# Side-chain changes in a minibinder against an Erysipelotrichaceae sporulation protein

The target was a sporulation protein from Erysipelotrichaceae, and the sequence used may represent one domain of it.

Target sequence: MIKVFLCVSDFDVIKNMMDYENDNSKIKIVGISTTVMEHLKGLEELDVDVFVLQYTLDKKKSNDLLEYVLLNKREWRVLPLFQELDSEVIHLLLQYGLQNFLVKPFSFPQLLAAIENEQLQQQTLAAATTVESMASEIMLSLGLPAHLDGFGYIQTSAVYVAKNMDVMHLHMKNVYQQTAKAHHSTAARVEKCIRTAIAFAYRNQPEKICINNCKPTNTQIISYISEKLKLFGNS

The binder was an 85-residue minibinder that met the target with two helices.

Starting sequence: MSEEEAAAELEEMATTVASYARVVRELIRQMKKLGDSEEDSEVYEFLLRLLRRYVRLLFEATLEFSMFVDRVEAMEEERRRRGGG

Structure prediction before any mutation:
Amino acid sequence: MIKVFLCVSDFDVIKNMMDYENDNSKIKIVGISTTVMEHLKGLEELDVDVFVLQYTLDKKKSNDLLEYVLLNKREWRVLPLFQELDSEVIHLLLQYGLQNFLVKPFSFPQLLAAIENEQLQQQTLAAATTVESMASEIMLSLGLPAHLDGFGYIQTSAVYVAKNMDVMHLHMKNVYQQTAKAHHSTAARVEKCIRTAIAFAYRNQPEKICINNCKPTNTQIISYISEKLKLFGNS
Amino acid sequence: MSEEEAAAELEEMATTVASYARVVRELIRQMKKLGDSEEDSEVYEFLLRLLRRYVRLLFEATLEFSMFVDRVEAMEEERRRRGGG
């Protein structure tokens, strides 16, 4: 039995889902919202397997809810229903590693297949230690793309620096070497992929990642995140 | 299966095929907008992975649709044979 939450304004979708639930034991509807809520307050205790999110013309609200669910409900598979694909949507898919979505118009059997297919499970951040989870949350808030190799490299680098170095004596060559070892990669690739991830975030959401009104360097981003981790981790 | 039920199923299968074809076209359209930067190269690779996935879904939907059309044809032939007196 797949527990489904419907954040959907299309009443035909709601009706068809309810009819299917009545005729089958494969799906249980645990909640319905016909509007895009700004957060999940009051819903945190729901046992949800799939969160179906129909995008509205107010793309900002839909984007904010999508990001909120992905950050705060990592066990929930998210199925966005888009009106169209554009560069903004592609950025979000890349940033969160989402490969499971539909674009209108779509059929009801197609929606059911997307909900029931285990191969369509979203890529979520892997379960990590508390400090790695904190780093990921900071990095997502900066607009860093979760699907790129550079995301994992920044996370590992910032955690390493937080645990092992004073920011004033930061040795980036050693940071890249240790990160490369952890990821079975090379220091050169680590440095390049981090730079690429920062550039992507700056190009798409500069206000979130900008330091001193400029595109930050690898060192600046890793230092920023590591100092935040030290403050929250009481290191 | 009634003729009305078969027609509804055919329409749903056609909609599914059209839906996946549209996604494929939209992905290609987005890929065409990318330049030569390293950032665009990573977006391109991501779009290519999505394209592979959705082309596969399109293929499977088209195959299922084709097989269902064959079944409808077979049912109509049987009805004519049994009803041809």

The site centred on the target's residues L85 to Q110. It offered nonpolar side chains, including L85, I90, L93, L94 and F101, and a loop from Q99 to S107 with backbone groups available for hydrogen bonding. All structures and outcomes described here were computed, and none was tested experimentally. Each round altered the current lead, initially the starting design, and was judged against it.

## Round 1: E39K, D40S and F46H

All three changes lay in the binder's second helix. E39 had grazed the target's T196, A199 and R203, D40 had formed a salt bridge with R203, and F46 had rested against L93, L94 and H147.

Against the target, this form was predicted to perform worse than the current lead and was dropped. It had no reliable placement. Losing the salt bridge or putting a polar histidine against leucines could have been responsible, but the changes were not tested separately.

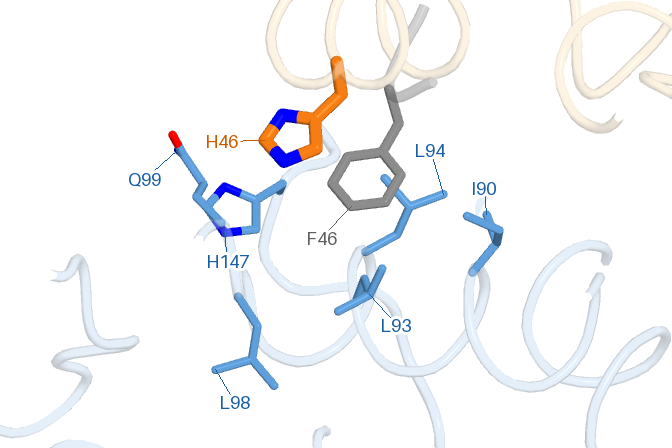
F46H is shown near the target's L93, L94 and H147, with the old side chain in gray, the new one in orange and target residues in blue. Throughout, dashed lines are the polar contacts of just the one model drawn; the text goes by what most predictions agree on, which may be fewer bonds.

## Round 2: S19N

S19, in the binder's first helix, had hydrogen-bonded to the target's Q110 and the backbone of P105.

When S19N was applied, binding was expected to weaken sharply, and the starting design was retained. No dependable binding arrangement emerged. Asparagine can also form hydrogen bonds but is larger than serine, and this version of the interface may not have accommodated it.

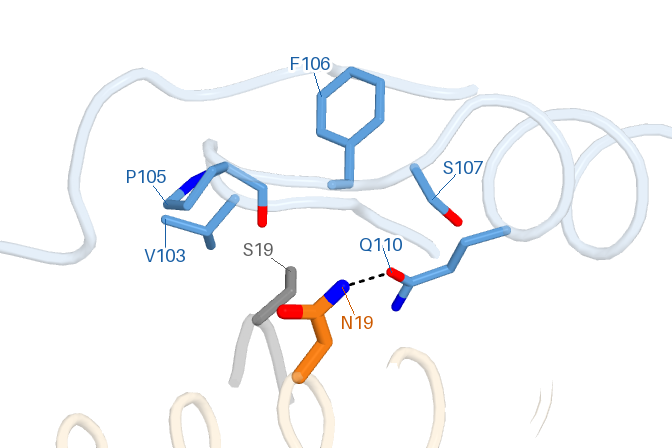
S19N is shown with the target's V103, P105, F106, S107 and Q110.

## Round 3: T15R

T15, in the binder's first helix, had lain against the target's loop residues F106 and S107.

The predicted outcome for binding was a decline, so the change was not kept. R15 only brushed F106. A compact threonine probably fitted this stretch of loop better than a long, flexible arginine.

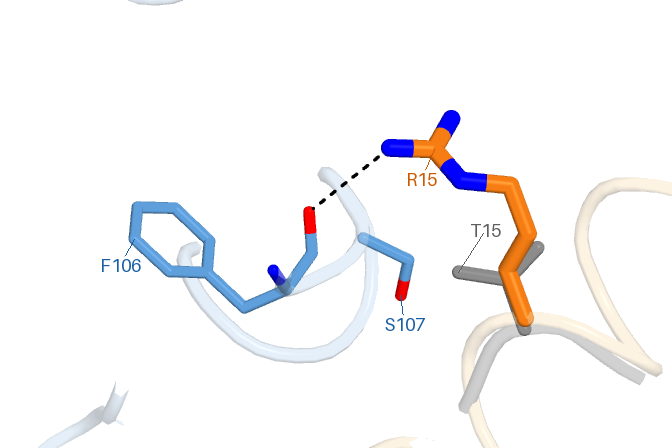
T15R is shown beside the target's F106 and S107.

## Round 4: E26L, Q30E and R49I

In the binder's first helix, E26 had contacted the target's L85, and Q30 had contacted D86 and I90. In the second, R49 had leaned on the target's H147 and hydrogen-bonded to it.

Modelled affinity for the target improved, and this variant became the current lead. L26 sat against the target's L85, while E30 met D86 and hydrogen-bonded to the side chain and backbone of S87. I49 lightly touched Q99. Elsewhere, the binder's E38, V43 and F46 lost their respective contacts with the target's K192, F200 and H147. Pairing leucine with leucine and offering S87 a carboxylate were both plausible benefits, although no single change could be credited.

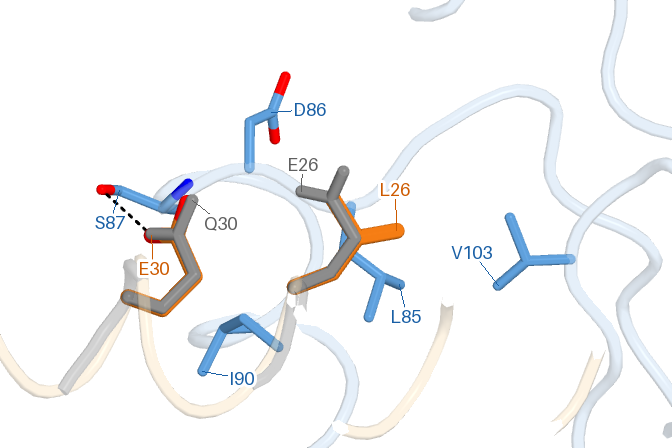
Q30E and E26L are shown with the target's L85, D86, S87 and I90.

## Round 5: S19N

The change from round 2 was applied to the new lead. Here the binder's S19 had hydrogen-bonded to the target's Q110 and the backbones of V103 and P105.

The S19N form was predicted to perform better than the current lead and replaced it. N19 kept the bonds to P105 and Q110 but not to V103. The binder gained packing from R22, E30 and I49 onto the target's P105, I90 and Q99, respectively. It lost T15's contact with S107, V23's with F101 and Y54's bond to the Q99 backbone. Since the same substitution had fared badly before, the round 4 changes may have seated the binder in a way that left room for asparagine.

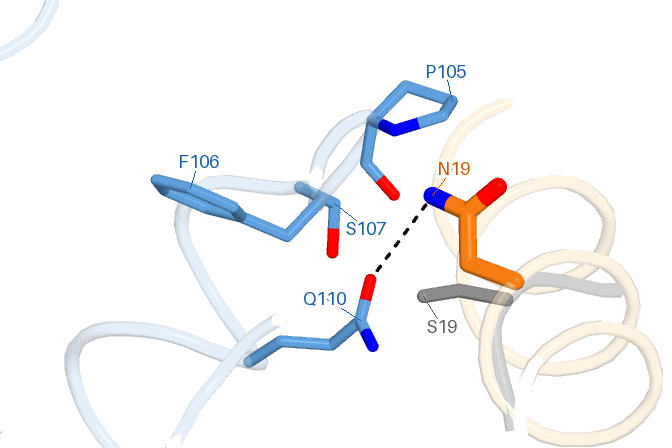
S19N is shown near the target's P105 and Q110, with the old binder laid onto the new pose.

## Round 6: I49V

I49, in the binder's second helix, had rested against the target's Q99.

With I49V applied, binding was expected to remain about the same, and the lead kept its isoleucine. V49 still reached Q99, suggesting that the extra carbon of isoleucine contributed little.

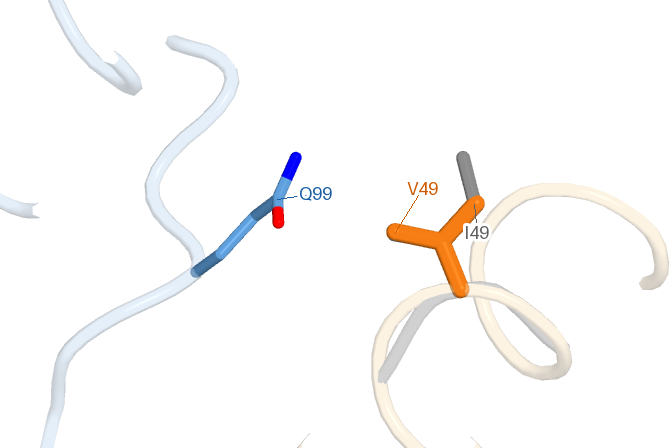
I49V is shown beside the target's Q99, with the old binder superimposed on the new pose.

## Round 7: E30T, T62V and M67L

The binder's E30 had hydrogen-bonded to the target's S87 and contacted D86 and I90. In the second helix, T62 had touched the target's F232, and M67 had touched S141 and L142, all outside the main site.

The computed outcome for binding was a steep decline, and the changes were discarded. The variant could not be placed with any certainty. Threonine may have been too short to reproduce glutamate's bonds to S87, but the other changes could also have contributed.

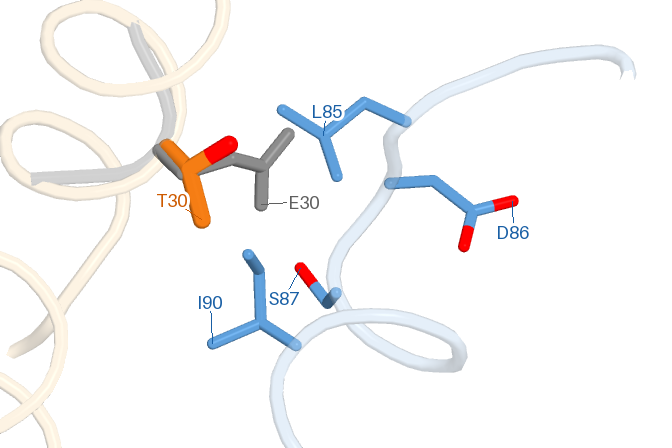
E30T is shown near the target's D86, S87 and I90, with the variant laid onto the earlier design's pose.

## Round 8: E30N

This round changed only the binder's E30, the partner of the target's D86, S87 and I90.

Predicted affinity for the target worsened, so glutamate stayed. N30 retained only the contact with I90. The binder's E39 gained a hydrogen bond to the target's H91, but R29 lost its bond to the L85 backbone and R53 its packing against N100. The shorter, neutral side chain probably lacked the reach or charge to engage S87.

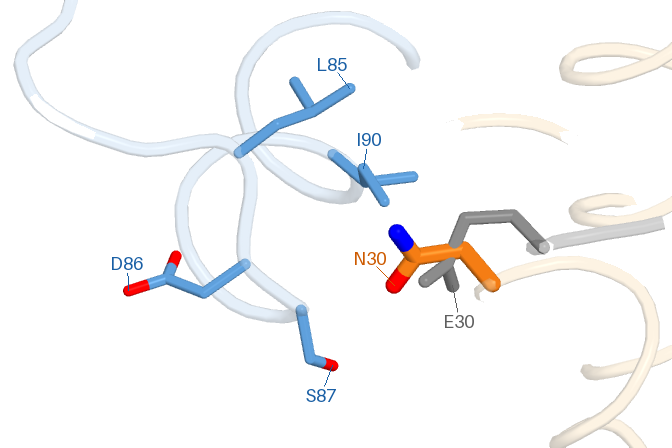
E30N is shown with the target's L85, D86, S87 and I90.

## Round 9: V23W

V23, in the binder's first helix, had sat against the target's V103.

Against the target, the V23W form was predicted to perform far worse than the current lead and was set aside. No well-defined complex was obtained. Tryptophan is much bulkier than valine and probably could not fit between the helix and the target's loop.

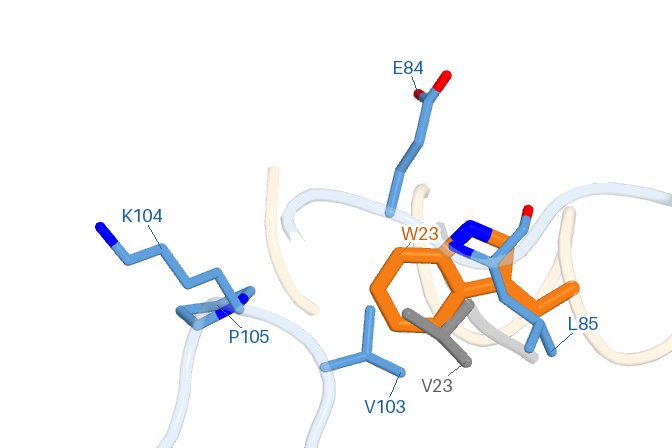
V23W is shown among the target's E84, L85, V103, K104 and P105.

## Round 10: N19A, L50F and R81H

The binder's N19 had hydrogen-bonded to the target's Q110 and P105 backbone. In the second helix, L50 had contacted the target's Q99 and F101, whereas R81 had no consistent partner.

When these changes were applied, binding was expected to weaken greatly, and none was carried forward. The binder's position was left uncertain. Alanine cannot make side-chain hydrogen bonds, and phenylalanine may have crowded the loop. Either seemed a likelier cause than R81H, though the effects were not separated.

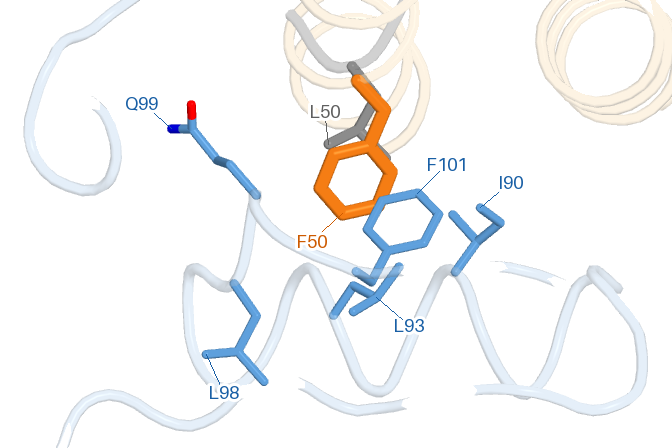
L50F is shown near the target's L93, Q99 and F101, with the variant superimposed on the earlier design's pose.

## Round 11: R22L

R22, in the binder's first helix, had hydrogen-bonded to the target's backbone at V103, K104 and P105 while lying against P105.

The modelled outcome for binding was a decline, and arginine was retained. L22 only skimmed K104 and P105. The binder's N19 gained a bond to the target's V103 backbone and packing against F106 and Q110, while I49 and R53 lost their packing against Q99 and N100, respectively. Leucine's side chain cannot donate hydrogen bonds to backbone carbonyls, and the gains at N19 apparently did not compensate.

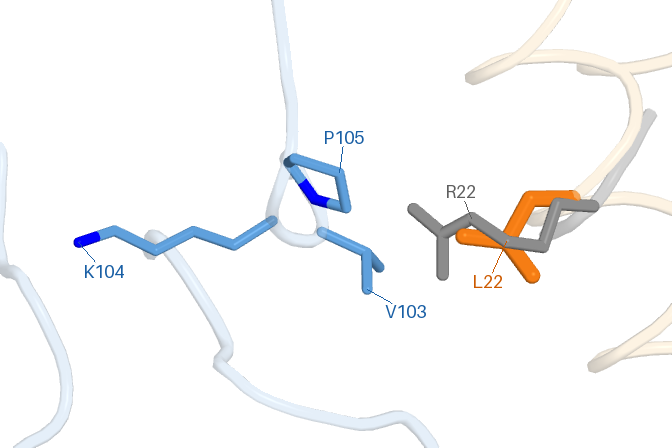
R22L is shown beside the target's V103, K104 and P105.

## Round 12: E30K

This change reversed the charge of the binder's E30, which had bonded to the target's S87 and touched D86 and I90.

Computed affinity for the target worsened markedly, leaving the lead unchanged. The binder shifted, with K30 contacting I90 and hydrogen-bonding to the L85 backbone, a bond that the binder's R29 lost. Lysine cannot accept hydrogen bonds as glutamate does, which probably cost the interaction with S87.

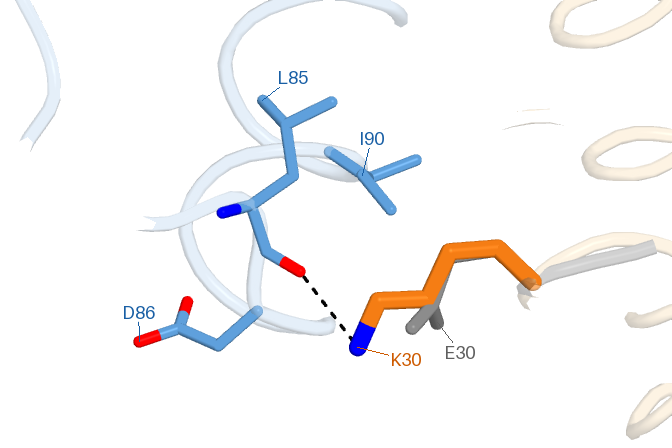
E30K is shown near the target's L85, D86 and I90, with the old binder laid onto the new pose.

## Round 13: R22D

Aspartate replaced the binder's R22, which had bonded along the target's backbone from V103 to P105.

The R22D form was predicted to perform far worse than the current lead and was not adopted. D22 made no lasting contact with the target. A short, negative side chain was probably unable either to reach the loop or to complement its carbonyl oxygens.

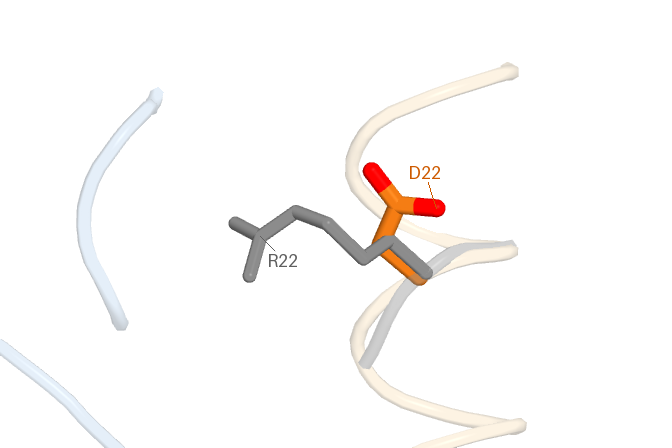
R22D is shown with the old binder laid onto the new pose and no target residue close enough to draw.

## Round 14: R22M, R52L and F59M

The binder's R22 had engaged the target's V103 to P105 backbone. In the second helix, R52 had contacted the target's L125, and F59 had contacted M134 and F232.

With these changes applied, binding was expected to weaken, and the current lead stood. The binder moved, and neither L52 nor M59 held a stable contact. M22 lay against the target's V103 and P105 without hydrogen bonding, and the binder's N19 gained the same contacts as in round 11. This was consistent with packing being a poor substitute for arginine's bonds, although the accompanying changes prevented a firm attribution.

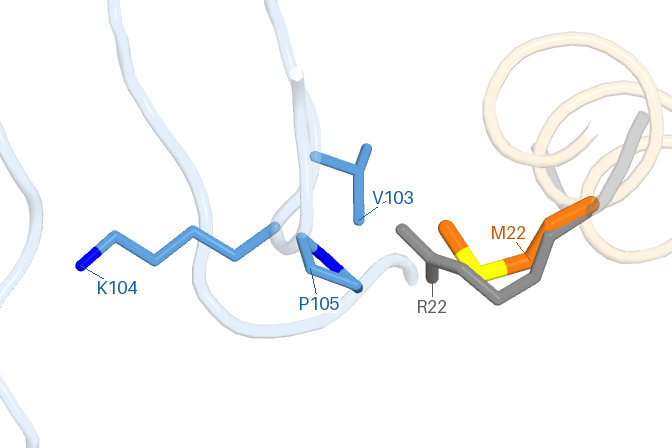
R22M is shown near the target's V103, K104 and P105, with the old binder superimposed on the new pose.

## Round 15: Y54Q

Y54, in the binder's second helix, had rested on the target's F101 and hydrogen-bonded to its backbone.

The predicted outcome for binding was an improvement, and the variant became the current lead. Q54 made only glancing contact with F101. The contacts did not explain the gain.

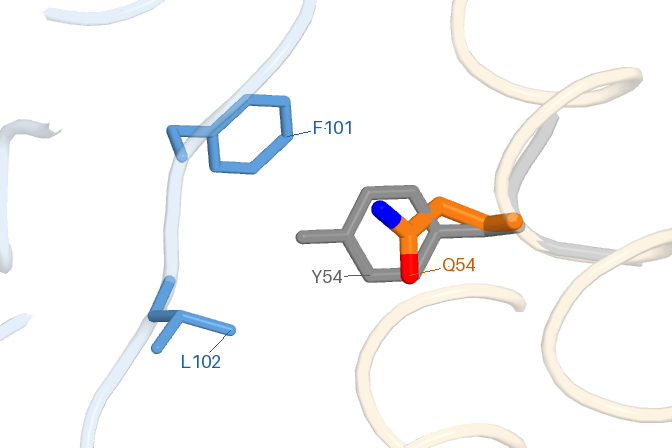
Y54Q is shown beside the target's F101 and L102.

## Round 16: N19V

Valine replaced the binder's N19, which had hydrogen-bonded to the target's Q110 and P105 backbone.

Modelled affinity for the target worsened severely, and asparagine was kept. The variant had no trustworthy placement. Its branched, nonpolar side chain could not supply the hydrogen bonds that both serine and asparagine had made, which was the likely cause.

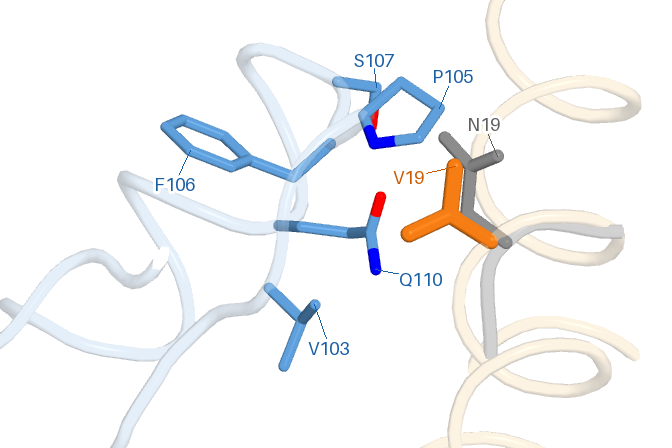
N19V is shown near the target's P105 and Q110, with the variant laid onto the earlier design's pose.

## The final design

The best design overall came from round 15 and carried S19N, E26L, Q30E, R49I and Y54Q. It was predicted to bind far better than the starting design, and its interface was modelled with confidence.

Final sequence: MSEEEAAAELEEMATTVANYARVVRLLIREMKKLGDSEEDSEVYEFLLILLRRQVRLLFEATLEFSMFVDRVEAMEEERRRRGGG

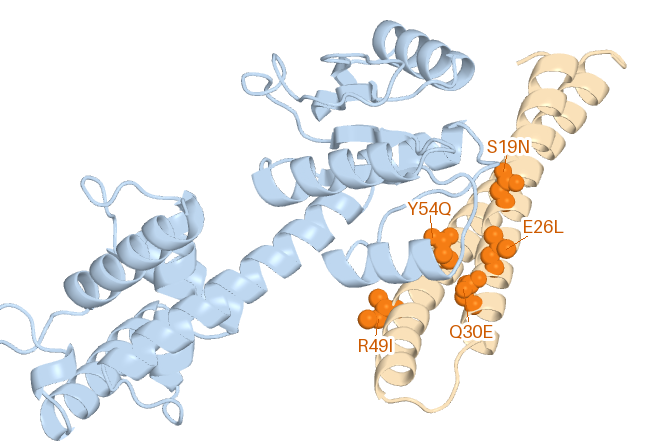
The final complex is shown with the target in pale blue, the binder in pale orange and the side chains that differ from the start as orange spheres.

## What the predictions favored

On the binder's first helix, the predictions favored polar side chains matched to the target's backbone and nearby polar groups. These were arginine at 22 for the V103 to P105 backbone, glutamate at 30 for S87, and a small hydrogen-bonding residue at 19 for P105 and Q110. Asparagine surpassed serine at 19 only once E26L, Q30E and R49I were present. The binder's T16 added a hydrogen bond to the target's S107.

Nonpolar packing accompanied these bonds. The binder's L26 and L27 met the target's L85, F46 met L93 and L94, L47 met I90, and L50 met Q99 and F101. Nearby, the binder's R53 bonded to the target's N100 and Q99 backbone. None of these positions was varied alone. Isoleucine and valine served about equally at binder position 49, and glutamine was preferred to tyrosine at 54 despite making less contact.

The predictions argued against long or bulky replacements for the binder's T15 and V23, valine at 19, nonpolar or acidic residues at 22, and shorter or positively charged residues at 30.